The binder covers a patch of the target made up of a helical stretch, the loop running from it to the end of the chain, and a nearby strand with its adjoining loop. The target is a phage tail assembly protein from an unclassified Bradyrhizobium, possibly just one domain of it, and the binder is a nanobody.

Target: MTASSGRALKARRVTKSAKAERMTEAAKDGAQQQDAPKPNNIIPLSEPVKFGEETIKQLEYRKPTGRDIVECGHPLKFDFASDPPQITLDERKMAAMMSVLYRQPPSVISQLSPNDWTTAAWALAGFFTPDLMKL

Starting nanobody: QVQLVETGGGSVQAGDSLTLSCAASERLSNFFLMGWYRQVPGKEREPVAALFIHTGRANYADSVEGRFTISRDNAKNTMYLRMSSLKPEDTAVYYCAAESDPRYIGAYDYWGQGTQVTVSS

Co-folded model of the target and the binder:
Amino acid sequence: MTASSGRALKARRVTKSAKAERMTEAAKDGAQQQDAPKPNNIIPLSEPVKFGEETIKQLEYRKPTGRDIVECGHPLKFDFASDPPQITLDERKMAAMMSVLYRQPPSVISQLSPNDWTTAAWALAGFFTPDLMKL
Amino acid sequence: QVQLVETGGGSVQAGDSLTLSCAASERLSNFFLMGWYRQVPGKEREPVAALFIHTGRANYADSVEGRFTISRDNAKNTMYLRMSSLKPEDTAVYYCAAESDPRYIGAYDYWGQGTQVTVSS
Repeated sequence: MTASSGRALKARRVTKSAKAERMTEAAKDGAQQQDAPKPNNIIPLSEPVKFGEETIKQLEYRKPTGRDIVECGHPLKFDFASDPPQITLDERKMAAMMSVLYRQPPSVISQLSPNDWTTAAWALAGFFTPDLMKL
Repeated sequence: QVQLVETGGGSVQAGDSLTLSCAASERLSNFFLMGWYRQVPGKEREPVAALFIHTGRANYADSVEGRFTISRDNAKNTMYLRMSSLKPEDTAVYYCAAESDPRYIGAYDYWGQGTQVTVSS
């Protein structure tokens, strides 16, 4: 697998190039009952946000349901005409969805640094993509 | 550079179980999507399973659904494919793959070298 090519989901080479940005994952459980440091649904912030006297240093999300989509709108746009298909964010709908799923007021979402906002948004995107085996 | 290394392949009998591992050189949270593919000589590589790393959502090919389970251990930077009720038709080289760029659905940028799974009747 020397070269990557940008190919469709259905198994072939992927066009190379984009080097992954490193995303730091930190878990610090507050109300979670169970596993010690669960790295699964926690997004640490590189630039903490102040809300009143609180400093928010990480975001924790819940799983969405169809009701969340009805209330917030679908946060992704799909371009299936391209090969491979492309996903972009609908930023206004995603910001609303982030407020709901991360359980933070919209003002906190709005104060996230651009990098933290983008990281937190894309962390949720997997909930809203279609079944990759059916494309 | 990202490296993915598959282990756990081997020869088994139909009906047996086998678990494949894919060790990554980075934290799994650096990826958006990881997956398993397989290839029979002379045929095209086909998708088997995919895992959205942050949400834990998994997708499976129809031919393996109910028999195979994708999972991960973030502390070990390792993804797994547990294969049960194996059939001779599951004989293939199995590859793990990873994608960091969420904008391109299933455009895997990184691939392992593959591990052979052979299922005898």

Every structure and binding effect here is inferred by computation, not observed. Residues are numbered sequentially along each chain, without an antibody numbering scheme. Each round mutates the current lead, initially the starting nanobody, and is judged against it.

## Round 1: P102I and D109S

Do P102I and D109S, both in CDR3, hurt or help binding to the target?

Prediction: They hurt badly. In the starting design, binder P102 rests against target W122, while binder D109 makes no lasting contact. The double mutant has no reliable modelled pose. Losing proline's rigid ring may unsettle the loop, but neither mutation can be blamed alone.

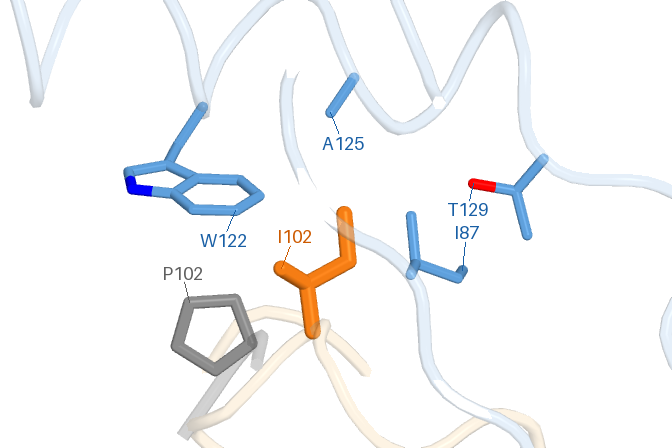
P102I beside target I87, W122, A125 and T129, with the old side chain gray, the new one orange and target residues blue. Throughout, dashed lines are the polar contacts of just the one model drawn; the discussion ignores those that don't recur across predictions.

## Round 2: Y104P

How would Y104P, in CDR3, change the interaction with the target?

Prediction: It would weaken it. Both tyrosine and proline lie against target P84 and Q86, but the nanobody adopts a different pose. Proline restricts the backbone, and it may distort a stretch where the neighbours, binder R103 and I105, form backbone hydrogen bonds with target I87 and P85.

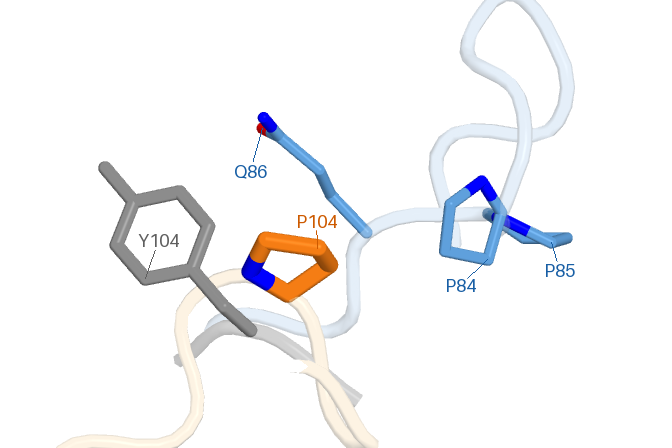
Y104P near target P84, P85 and Q86, with the old binder laid onto the new pose.

## Round 3: I105L

Might the CDR3 variant I105L be expected to bind more poorly?

Prediction: No; it should bind better. Isoleucine touches target I87 and L132 and makes a backbone hydrogen bond with P85. Leucine keeps all this and, in a shifted pose, also reaches target T129, P130 and L135, while binder N59 picks up target M133. Branching one carbon further from the backbone seems to suit this largely hydrophobic pocket. I105L enters the current lead.

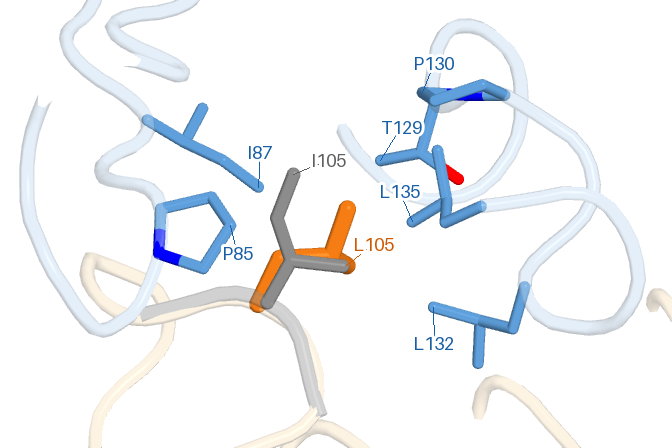
I105L among target P85, I87, T129, P130, L132 and L135.

## Round 4: F52E

Is F52E, in CDR2, a favourable change for binding?

Prediction: No, it is strongly unfavourable. The phenylalanine ring sits against target G126, T129 and L132. Glutamate only grazes target V14, G126 and T129, and the pose changes. A charged carboxylate is probably a poor substitute for a broad nonpolar face here.

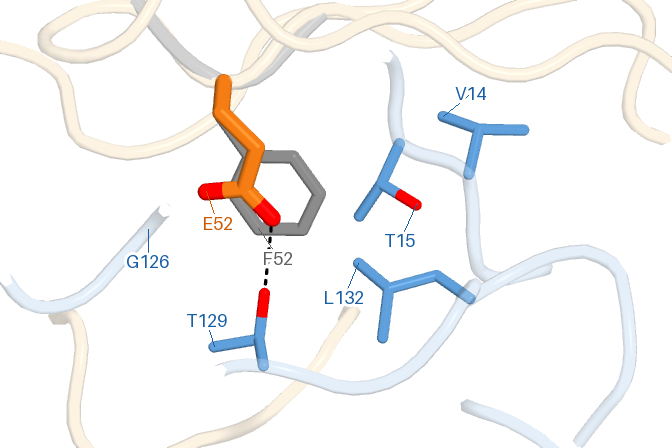
F52E with target V14, T15, G126, T129 and L132.

## Round 5: R57Y

Does R57Y, in CDR2, hurt or help binding?

Prediction: It hurts a great deal. Arginine hydrogen-bonds to the backbone of target G126 and T129, and to the T129 side chain. Tyrosine merely brushes G126, the pose shifts, and binder L105 loses target P130. Arginine's flexible reach and multiple donors appear to serve the end of this helix as a stiff ring cannot.

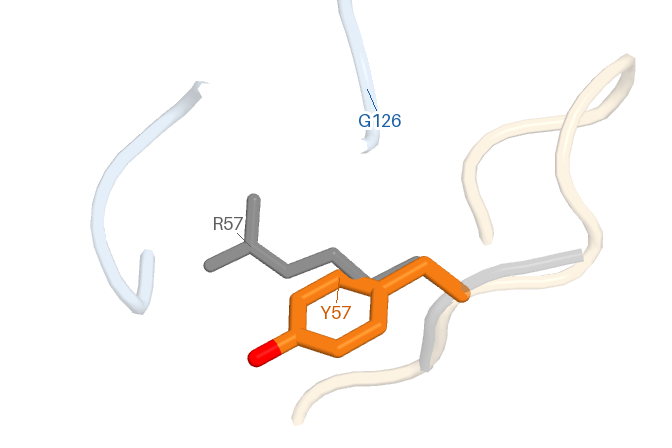
R57Y next to target G126.

## Round 6: R103V and Y104W

How would the CDR3 pair R103V and Y104W change the interaction?

Prediction: They would weaken it. Valine keeps the backbone hydrogen bond to target I87 but loses arginine's contact with target W122. Tryptophan covers target P84 and Q86 just as tyrosine does, and the pose shifts. The lost W122 contact is a plausible cause, though the two mutations are not tested separately.

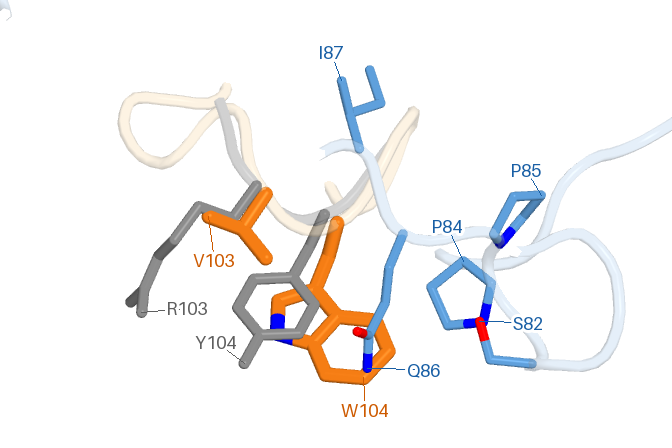
R103V and Y104W beside target S82, P84, P85, Q86 and I87.

## Round 7: L105F

Might the L105F variant be expected to bind more poorly?

Prediction: Yes, much poorer binding is expected. Phenylalanine keeps leucine's contacts, but the pose shifts and binder L33 and F52 both lose target L132. Binder Y108 now meets L132, and binder R57 gains a salt bridge to target D131, evidently without making up the loss. The larger ring may crowd the pocket and disturb the packing around it.

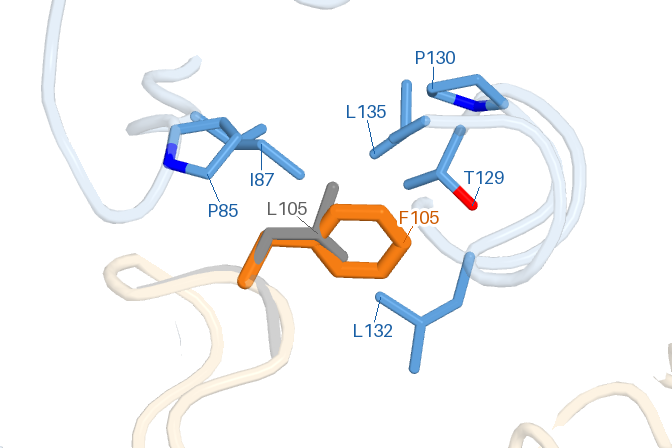
L105F among target P85, I87, T129, P130, L132 and L135.

## Round 8: T55L

Is T55L, in CDR2, a favourable change?

Prediction: No, it is highly unfavourable. Threonine nestles against target L124, G126 and F127. With leucine, no dependable pose emerges, so there are no new contacts to compare. The site may lack room for a longer side chain, or may need threonine's particular shape and hydroxyl.

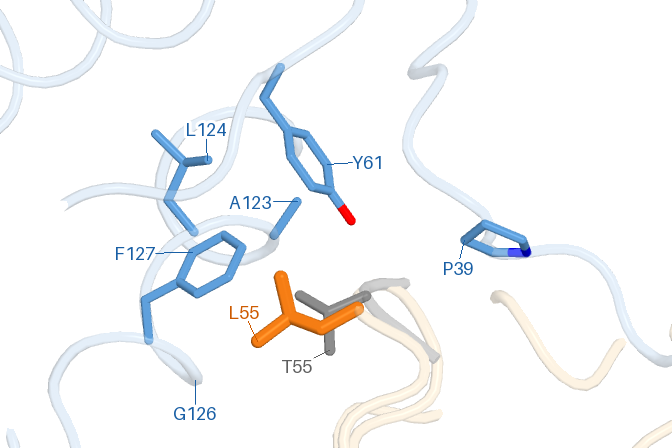
T55L with target P39, Y61, A123, L124, G126 and F127.

## Round 9: L105V

Does L105V hurt or help binding?

Prediction: It hurts severely. Valine still touches target I87, T129 and L132, but gives up P130, L135 and the backbone hydrogen bond to P85. As the pose shifts, binder R57 also loses its bond to the target T129 side chain. Valine seems too short and phenylalanine too bulky, with leucine fitting better than the equally sized isoleucine.

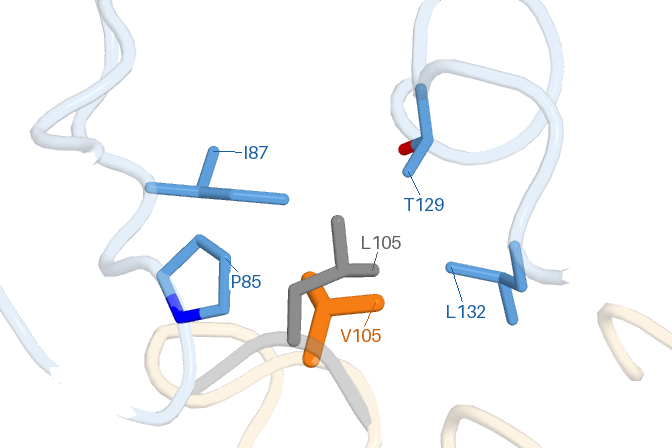
L105V among target P85, I87, T129 and L132.

## Round 10: T55N

How would T55N change the interaction?

Prediction: It would weaken it greatly. Asparagine keeps target F127 and meets Y61, but leaves L124 and G126. In the shifted pose, binder F32 loses target A125 and binder R103 loses target W122. A polar replacement fails as leucine does, which suggests that threonine's compact shape matters.

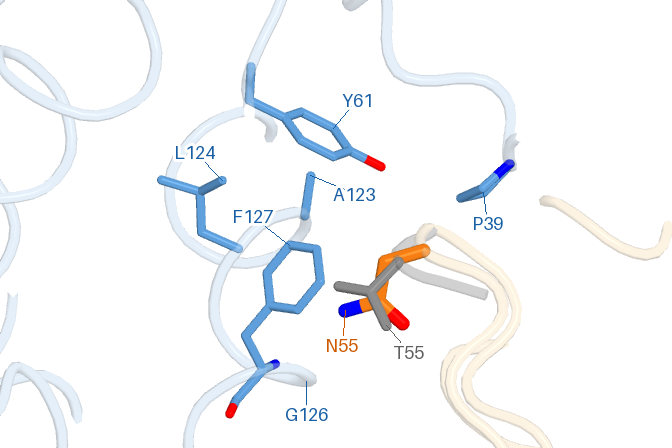
T55N with target P39, Y61, A123, L124, G126 and F127.

## Round 11: G106M

Might the CDR3 variant G106M be expected to bind more poorly?

Prediction: No; binding should improve. Glycine has no steady hold on the target, whereas methionine lies against target L132. The pose shifts, binder N59 also packs against L132, and binder L105 trades target P130 for closer contact with P85. A flexible, nonpolar side chain probably covers hydrophobic surface that glycine leaves open. G106M joins I105L in the current lead.

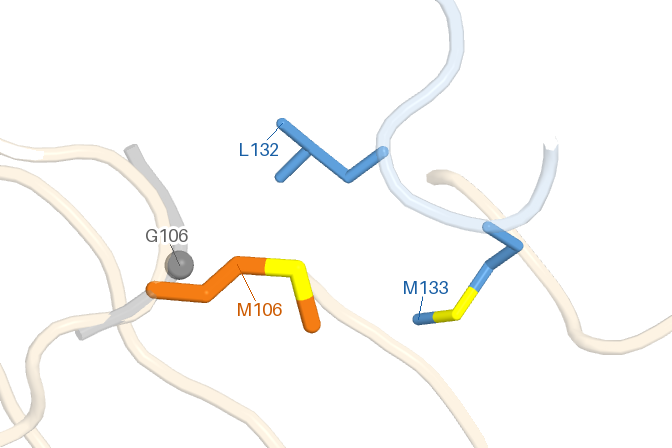
G106M beside target L132 and M133.

## Round 12: P102G

Is P102G a favourable change?

Prediction: No, it is unfavourable. Proline packs against target W122, while glycine only skims W122 and I87. The pose shifts, binder R57 loses its bond to the target T129 side chain, and binder N59 no longer packs against target L132. Proline probably supplies both a contact surface and loop stiffness, consistent with round 1.

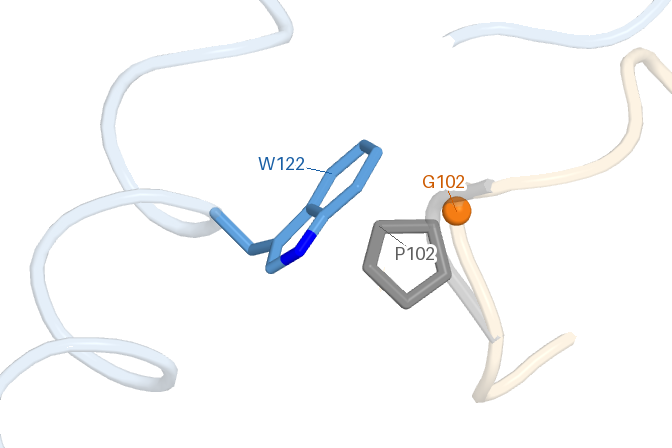
P102G next to target W122.

## Round 13: T55N and L105F

Do T55N and L105F together hurt or help binding?

Prediction: They hurt heavily. In the current lead, binder T55 touches target G126 and F127, and binder L105 touches target P85 and I87, with a backbone hydrogen bond to P85. The double mutant yields no trustworthy pose. Each mutation is predicted to harm the previous lead on its own, and combining them with M106 brings no rescue.

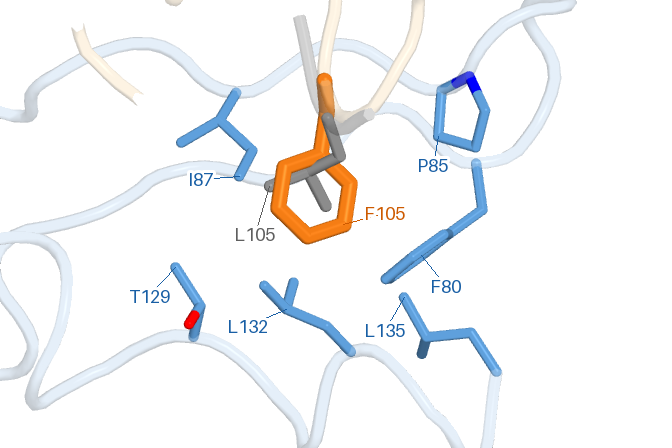
L105F among target F80, P85, I87, T129, L132 and L135.

## Round 14: T55E

How would T55E change the interaction?

Prediction: It would weaken it sharply. Glutamate keeps threonine's contacts with target G126 and F127 and adds a hydrogen bond to the F127 backbone. In the shifted pose, binder F32 gains target G126 and binder L105 gains target T129, but binder R57 loses its bond to the T129 side chain and binder N59 its packing against target L132. These exchanges alone do not explain so large a drop. Like leucine and asparagine, glutamate is longer than threonine and may fit poorly.

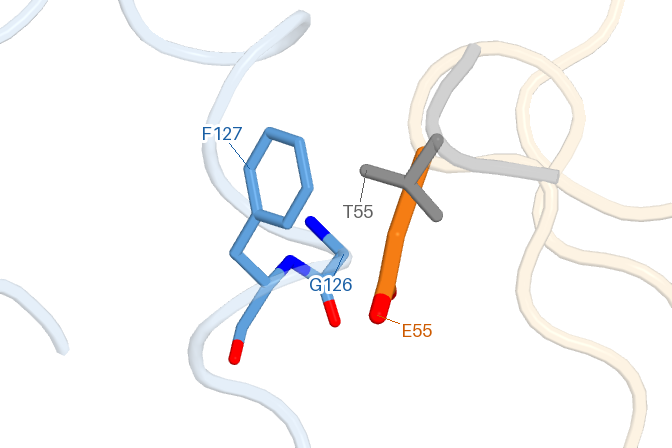
T55E beside target G126 and F127.

## Round 15: H54S and E99Q

Might a variant with H54S in CDR2 and E99Q in CDR3 be expected to bind more poorly?

Prediction: No; it should bind better. Histidine touches target A123 and uses its backbone to hydrogen-bond with target Y61. Serine keeps both interactions and adds hydrogen bonds to Y61 and the A123 backbone, as a small hydroxyl can at close range. The pose shifts, and binder D62 regains the salt bridge to target K134 present in the starting design. Neither glutamate nor glutamine at binder position 99 makes lasting contact, but removing a charge could act indirectly, so the credit belongs to the pair. Both are carried forward.

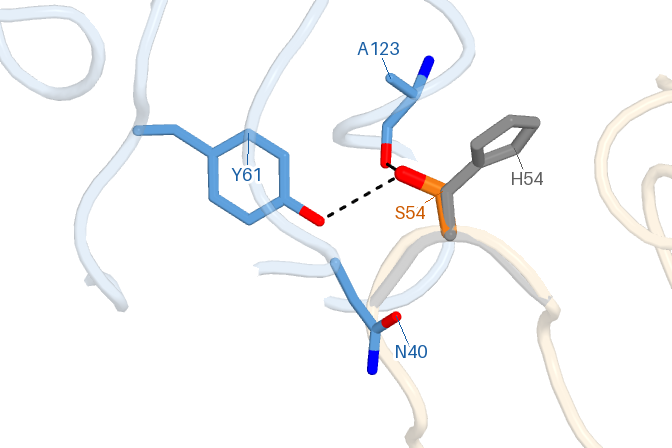
H54S with target N40, Y61 and A123.

## What this target wants

The best design carries H54S, E99Q, I105L and G106M. It is predicted to bind far better than the starting nanobody, and its interface is modelled with confidence.

Final nanobody: QVQLVETGGGSVQAGDSLTLSCAASERLSNFFLMGWYRQVPGKEREPVAALFISTGRANYADSVEGRFTISRDNAKNTMYLRMSSLKPEDTAVYYCAAQSDPRYLMAYDYWGQGTQVTVSS

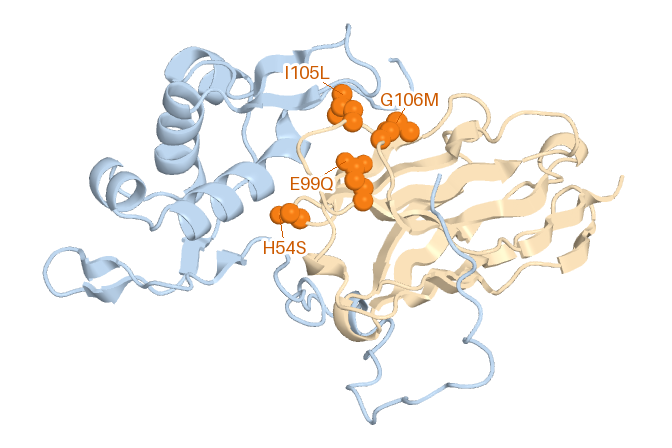
The final complex, with the target pale blue, the binder pale orange and side chains that differ from the start as orange spheres.

The predictions favor nonpolar cover around target L132, supplied by binder L33, F52, L105 and M106. Leucine is the best fit tried at binder position 105, and methionine improves on glycine at 106. Elsewhere in CDR3, they favor keeping P102 and R103 against target W122, Y104 over target P84 and Q86, and the backbone hydrogen bonds to target P85 and I87.

In CDR2, they favor compact threonine at 55 against the target helix, and arginine at 57 to bond with target G126 and T129. A small hydroxyl at 54, facing target Y61 and A123, looks useful, though it is tested only alongside E99Q.

The changes the predictions disfavor are a negative charge at binder position 52, longer side chains at 55, tyrosine at 57, glycine at 102, proline at 104, and a smaller or aromatic residue at 105.